Designing a Minibinder for a Thermoprotei Cofactor Biosynthesis Protein

The binder covers a largely helical surface of its target, a dinitrogenase iron-molybdenum cofactor biosynthesis domain-containing protein from Thermoprotei. Nonpolar side chains occupy the middle of this surface, with lysines and arginines around them. The binder is a helical miniprotein of 70 residues. All structures and outcomes described here are computational predictions, and none comes from an assay.

Target sequence: MRIAVVSNCKMLQCGVEGIDGSNILILECSREGNCRIINSFTNPAVKAIRKRGKAAALTIVRYSVDAVIVSDIGPGALEEFKARSIKVFIVNEGTMVEEAVQNVVSGKISEATRPTHERGHGEHRDVSINLR

Starting binder sequence: SQEYKKKYEKLIKKALKKEYKDDEKEFKGNLEAFKEMAKMYNNEEPFEKFFKEFFKIFVGMPYEDYLKKQ

Structure prediction before any mutation:
Amino acid sequence: MRIAVVSNCKMLQCGVEGIDGSNILILECSREGNCRIINSFTNPAVKAIRKRGKAAALTIVRYSVDAVIVSDIGPGALEEFKARSIKVFIVNEGTMVEEAVQNVVSGKISEATRPTHERGHGEHRDVSINLR
Amino acid sequence: SQEYKKKYEKLIKKALKKEYKDDEKEFKGNLEAFKEMAKMYNNEEPFEKFFKEFFKIFVGMPYEDYLKKQ
């Protein structure tokens, strides 16, 4: 099983970030749940001002992953992954990558079906669906 | 060789400059994103597919439709 994780550094001990986070890890996991990093790189999508989620998704889909783990994802990136039958799993920001991956592989986390935010959304804000 | 990348970079730069003519930061950021992503490709066929997807996202129309308006 091949899994992409967006993270704050390039190690299994790093914290999970949102889809437009700083690093992308590509993991290969055995059926026993043994995972290793097979590729790691700076997320090139951080160069974009807007549509960073879609740019990150376009980067990730190149690696033929079965799943993606992030702490935050908008509707655009989620649609790109769904169109390619790539499962998305959401964990709290800063969750250790190794822990997040183990929870996904073991089935402790259900696949996400909705984005975590709309553009311009605050906690109690009714702002700003016009950014779509 | 990777000369085909220079062709696609020129094409995307022209289209991004037109699409973001009033937003220099977005033009430059999107061009830099393209250049960084392009480094990940070694063969023209996967790169052309990537170019068309990037074009649709950041220019806002399929590349084939853009060509018809030239």

At the start, the binder's second helix runs across the target. Its Glu26 forms a salt bridge with target Arg50, its Met37 meets Pro44, Ala55 and Leu58, and its Met40 reaches Phe41, Pro44, Thr59 and Arg62. The third helix gathers Phe50, Glu53 and Phe54 around target Leu58 and sets Ile57 and Phe58 against target Lys51. Each design is made from the best design so far and compared with it, and mutations always refer to the binder.

Design 1. I57W is predicted to bind far worse. Ile57, in the third helix, lies against target Lys51 and Lys54 and makes a backbone hydrogen bond to Lys51. With tryptophan here, no reliable bound arrangement emerges. The large indole ring may not fit where a compact branched side chain did, and isoleucine stays.

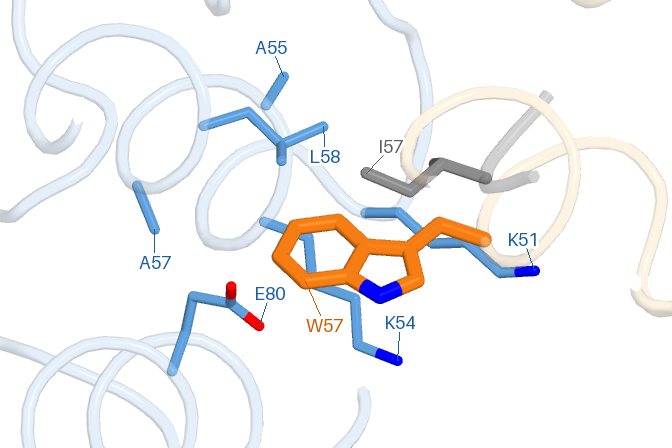
I57W, with the old side chain in gray, the new one in orange, and target residues including Lys51, Lys54 and Leu58 in blue. The close-ups each come from a single predicted structure, whose polar contacts are dashed; the text follows the consensus of the predictions, so the two can differ.

Design 2. E26R + F54V is a much poorer predicted binder. Glu26 had paired with target Arg50, and Phe54 had rested on target Leu58, but the mutant cannot be placed on the target with confidence. Arginine could repel Arg50, and valine could leave a gap beside Leu58. Either may be responsible, and neither is kept.

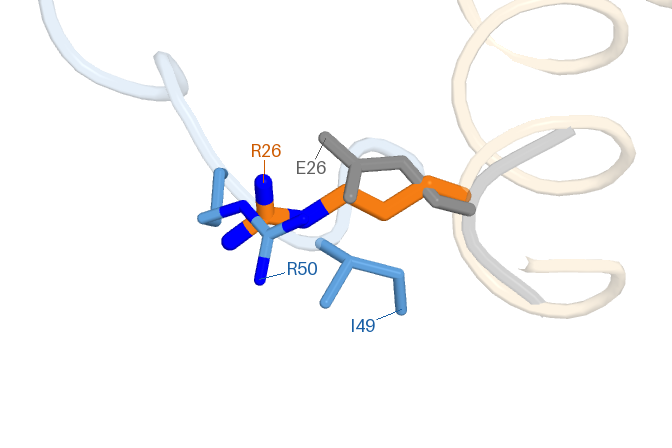
E26R near target Ile49 and Arg50, with the variant overlaid on the earlier design's pose.

Design 3. E26W is predicted to be very harmful. Tryptophan lies against target Ile49 and Arg50 but cannot form the glutamate's salt bridge. Binder Asn30 gains a hydrogen bond to the Ile49 backbone and Ala33 meets target Ala48, while Phe50 and Phe54 both lose target Leu58. The new contacts seem a poor exchange for an ion pair and nonpolar packing, so Glu26 remains.

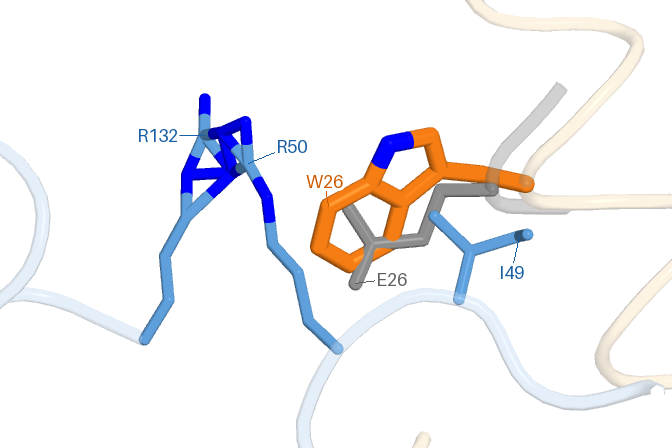
E26W beside target Ile49, Arg50 and Arg132.

Design 4. G29A is predicted to bind better. Gly29, in the second helix, only grazes target Lys47 and Ala48, whereas the alanine methyl group reaches target Ile49. Binder Glu32 loses its contact with Lys47. The gain plausibly comes from filling a small space and from alanine's greater tendency to form a helix. This becomes the best design so far.

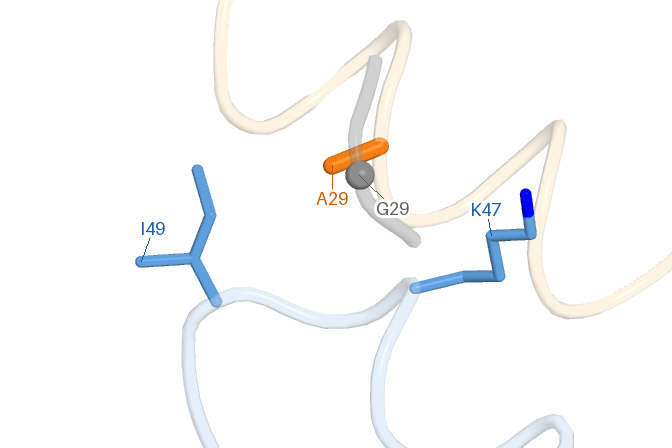
G29A beside target Lys47 and Ile49.

Design 5. F50Y has a strongly negative predicted effect. Binder Phe50, in the third helix, contacts target Leu58, and the tyrosine version yields no dependable model of the complex. The only addition is a hydroxyl group, which may be crowded or buried without a hydrogen-bonding partner. Phenylalanine is retained.

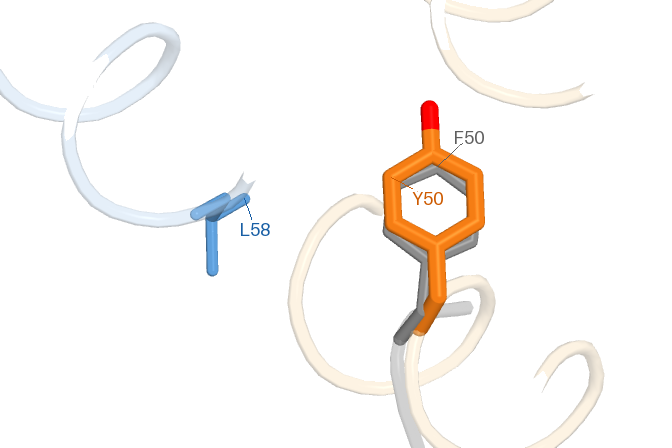
F50Y next to target Leu58.

Design 6. A29Q is expected to hurt considerably. Glutamine keeps the alanine's contact with target Ile49 and adds a hydrogen bond to the backbone of target Lys47. Binder Glu53 also ceases to lie near the like-charged target Glu80. These changes look favorable and do not explain the result. The position may simply suit a small side chain, and Ala29 stays.

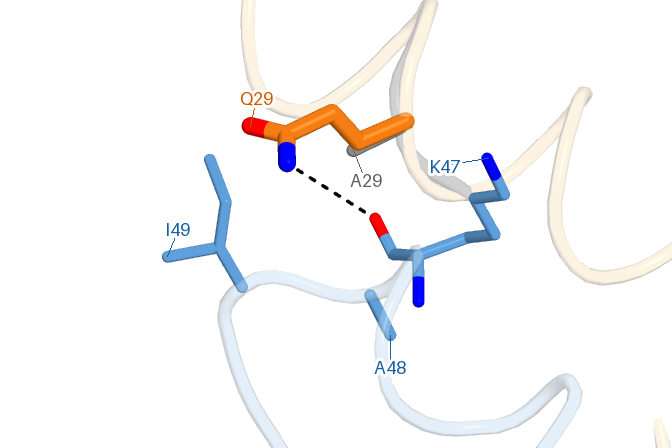
A29Q near target Lys47, Ala48 and Ile49, with the old binder overlaid on the new pose.

Design 7. A33L is a better predicted binder. Ala33, one helical turn beyond position 29, touches target Lys47, while the longer leucine reaches target Pro44. Some contacts disappear: binder Glu36 with Pro44, Met37 with Ala55, and Phe58 with Ala48. Covering the nonpolar proline ring with leucine apparently outweighs these losses. Leu33 joins Ala29 in the best design so far.

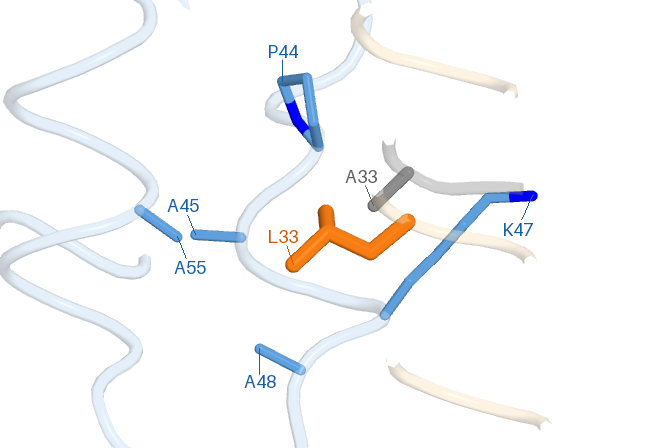
A33L among target Pro44, Ala45, Lys47, Ala48 and Ala55.

Design 8. E19K is predicted to be harmless but no help. Neither glutamate nor lysine at this position in the first helix makes a lasting contact with the target, which probably explains why a charge reversal matters so little. The backbone hydrogen bond from binder Ile57 to target Lys51 also drops out with no evident cost. The mutation is not carried forward.

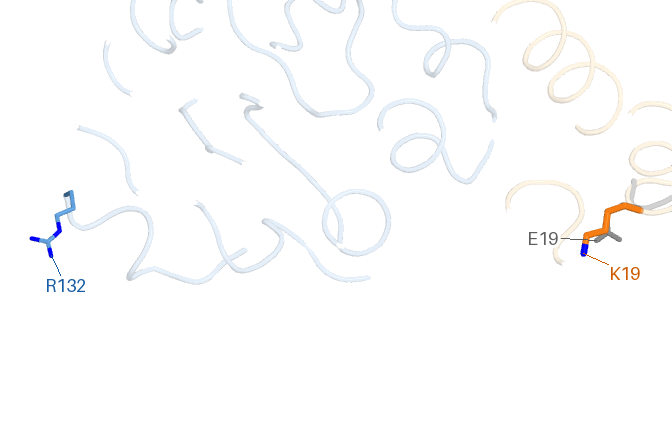
E19K shown with target Arg132.

Design 9. D23L + F58Q is predicted to bind much worse. Loop residue Asp23, which paired with target Arg50 at the start, no longer has a steady partner in the best design so far. Binder Phe58 lies against target Lys51. The mutant has no convincing bound position. Losing the aromatic ring is a plausible cause, but leucine could also disturb the loop, and both mutations are dropped.

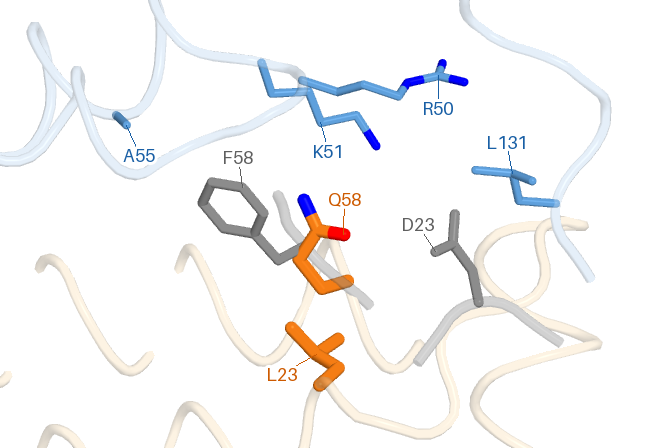
F58Q and D23L near target Arg50, Lys51 and Ala55, with the variant overlaid on the earlier design's pose.

Design 10. E53K is expected to hurt badly. Both side chains touch target Leu58, but glutamate sits near target Glu80 and lysine near target Arg84, so one like-charge pairing replaces another. Binder Met37 gains a backbone hydrogen bond to target Arg62, while Met40 loses its packing against that residue. A positive charge is probably the less welcome of the two on this basic surface, and Glu53 is kept.

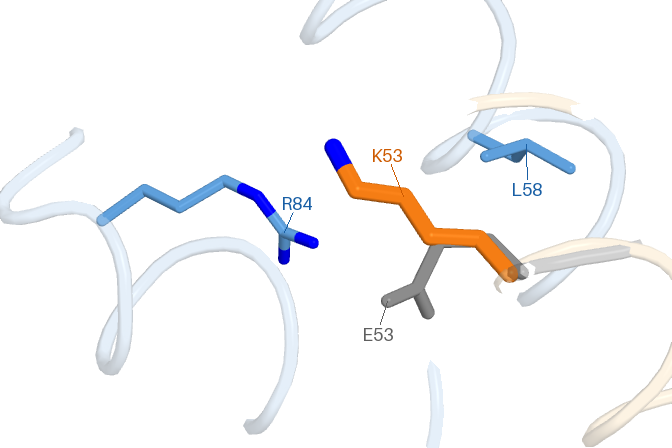
E53K beside target Leu58 and Arg84.

Design 11. F27Y + E36A is predicted to be helpful. Position 27 has no persistent target contact with either ring. Ala36 touches target Lys47 as the glutamate did, and binder Leu33 now reaches Lys47 too. The smaller residue may let the second helix settle more closely, although tyrosine could contribute through the binder's own fold. The two effects cannot be separated, and both mutations enter the best design so far.

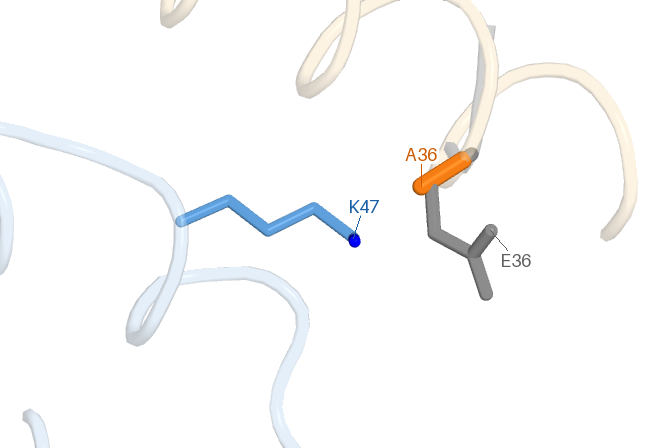
E36A next to target Lys47.

Design 12. M37Q is predicted to bind about equally well. Met37 now contacts target Pro44, Leu58 and Thr59. Glutamine retains Pro44, gives up Leu58, and forms hydrogen bonds to Thr59 and the backbone of target Ala55, while binder Leu33 loses Lys47. A polar group that finds partners seems able to compensate for lost nonpolar contact. With no clear gain, methionine stays.

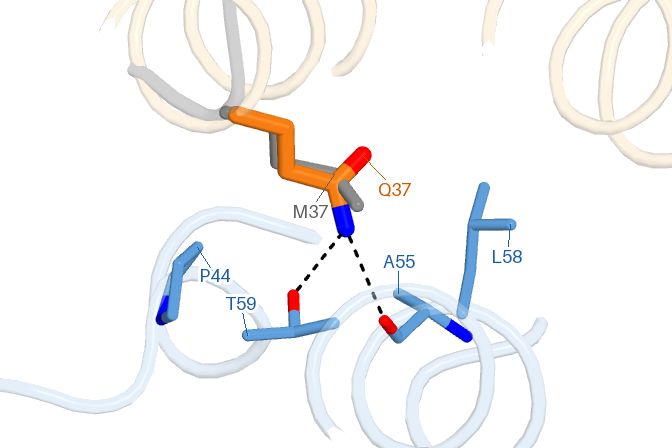
M37Q among target Pro44, Ala55, Leu58 and Thr59.

Design 13. L33V + A36W is a poorer predicted binder. Valine keeps target Lys47 and gains Ala48, but loses the leucine's contact with Pro44. Tryptophan spreads over target Phe41, Thr42, Pro44 and Lys47, where alanine met Lys47 alone. Binder Glu32 also gains a salt bridge to Lys47, and Glu26 reaches Ile49. The broader contact does not account for the decline, which may reflect valine's weak helix preference or tryptophan's bulk. Neither is adopted.

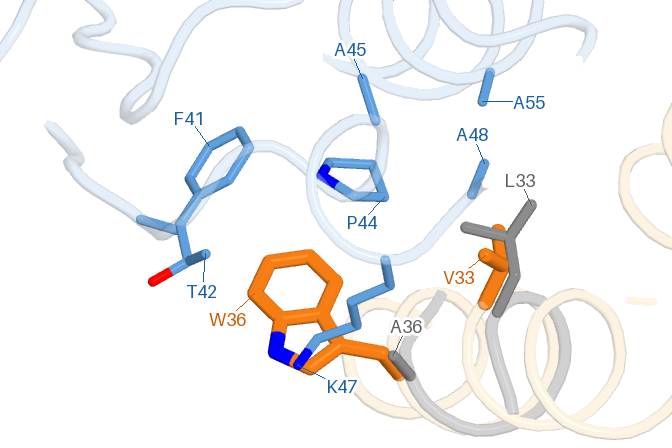
L33V and A36W near target Phe41, Thr42, Pro44, Lys47 and Ala48.

Design 14. A36G has a negative predicted effect. Without the methyl group, position 36 no longer holds contact with target Lys47, and binder Leu33 loses that contact as well. Glycine probably also loosens the helix. Alanine remains, apparently offering useful contact with little bulk.

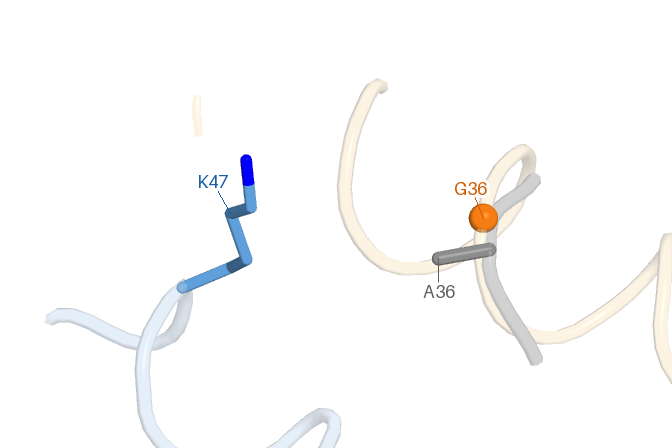
A36G next to target Lys47.

Design 15. M40L is predicted to be neutral. Near the end of the second helix, Met40 spans target Phe41, Pro44, Thr59 and Arg62. Leucine retains only Arg62, including the backbone hydrogen bond, and binder Leu33 loses Lys47. The methionine's wider reach therefore seems dispensable, but the best design so far is unchanged.

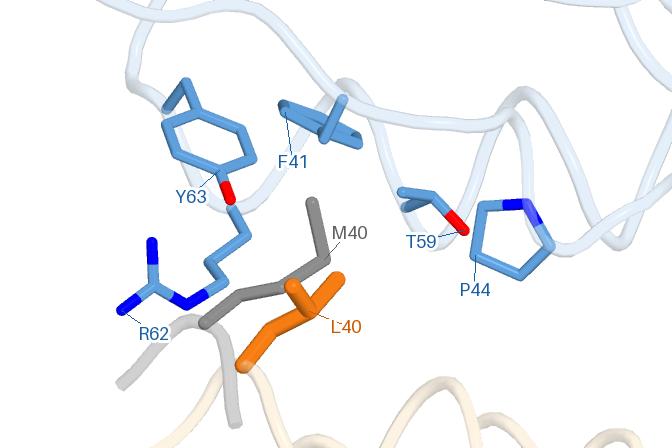
M40L among target Phe41, Pro44, Thr59, Arg62 and Tyr63.

Design 16. F50M is expected neither to help nor to hurt. Methionine takes over the ring's contact with target Leu58, although binder Leu33 loses Lys47, Met37 loses Thr59, and Met40 loses its packing against Arg62. Together with F50Y, this suggests that the site needs a nonpolar side chain that fits, whether aromatic or not. Phe50 stays.

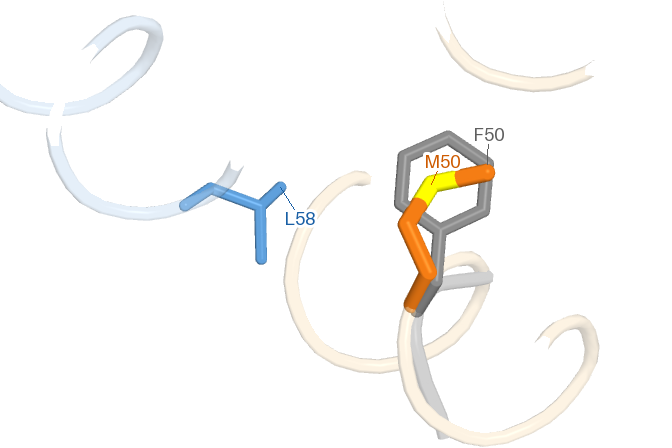
F50M next to target Leu58.

Design 17. L33D + F58I is predicted to bind far worse. Leu33 had covered target Pro44 and Lys47, and Phe58 had rested against target Lys51, but no trustworthy complex emerges for the mutant. Aspartate would bring a charge against the proline ring, while isoleucine removes a broad aromatic face. Either could be costly, and both are discarded.

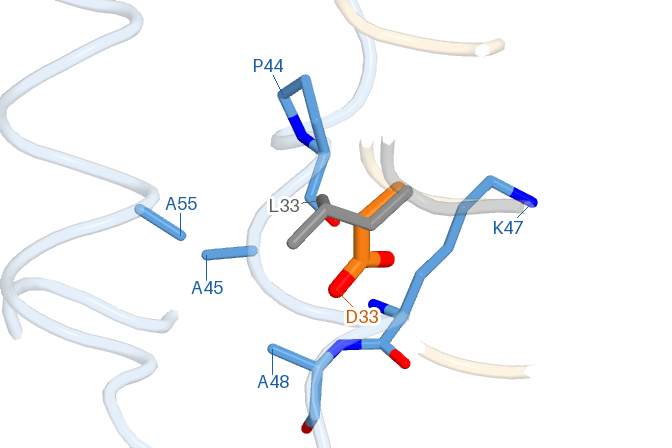
L33D near target Pro44, Lys47 and Ala48, with the variant overlaid on the earlier design's pose.

Design 18. M40I + Y41I is a much poorer predicted binder. Ile40 touches target Tyr63 in place of all the methionine's partners, and the backbone hydrogen bond to target Arg62 is lost. Ile41, in the following loop, still contacts Arg62 as tyrosine did. Binder Glu53 gains a salt bridge to Arg62, and Leu33 loses Lys47. Since Leu40 kept the hydrogen bond and was tolerated, its loss may matter, though Y41I could equally be responsible. Neither mutation is kept.

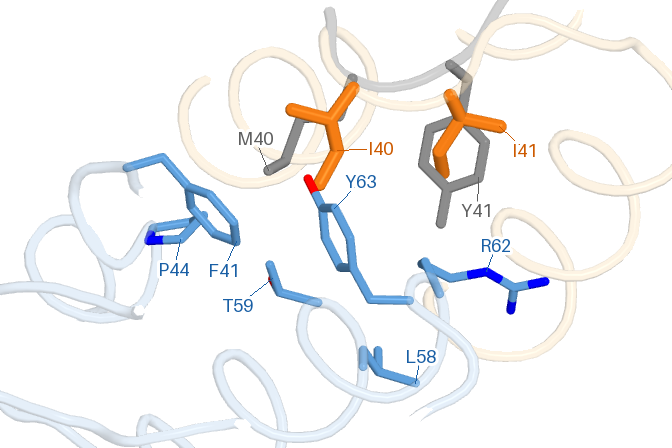
M40I and Y41I near target Phe41, Pro44, Thr59, Arg62 and Tyr63.

The best design overall is Design 11, which carries F27Y + G29A + A33L + E36A, all in the second helix. It is predicted to bind far better than the starting design, and its interface is modelled with confidence.

Final binder sequence: SQEYKKKYEKLIKKALKKEYKDDEKEYKANLELFKAMAKMYNNEEPFEKFFKEFFKIFVGMPYEDYLKKQ

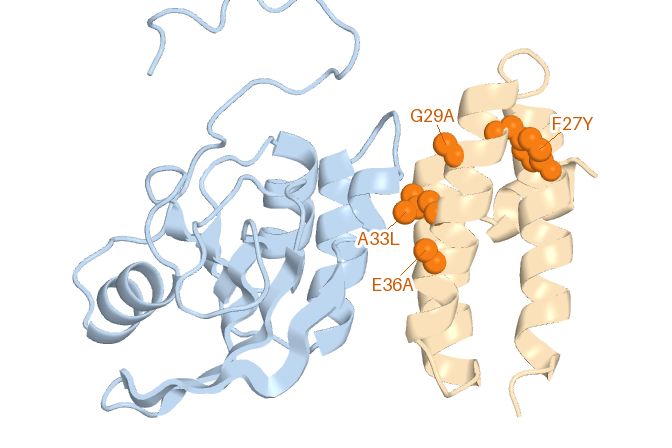
The final complex, with the target in pale blue, the binder in pale orange, and side chains that differ from the start as orange spheres.

The predictions favor a second helix whose side chains match the space available along the target. That means alanine at binder position 29 against target Ile49, leucine at 33 over Pro44 and Lys47, and alanine at 36 beside Lys47. Position 37 accepts methionine or a hydrogen-bonding glutamine. Position 40 accepts methionine or leucine, both of which preserve the backbone hydrogen bond to target Arg62, next to binder Tyr41.

On the third helix, the predictions favor covering target Leu58 with phenylalanine or methionine at position 50, supported by Phe54, and keeping Ile57 and Phe58 against target Lys51. The evidence for Phe54, Phe58 and Tyr41 comes only from paired mutations. Glutamate is favored at 26, opposite target Arg50, and at 53. The predictions argue against glycine at 29 or 36, glutamine at 29, tyrosine at 50, lysine at 53, and tryptophan at 26 or 57. On this surface, they reward a close, well-matched fit more consistently than added contacts.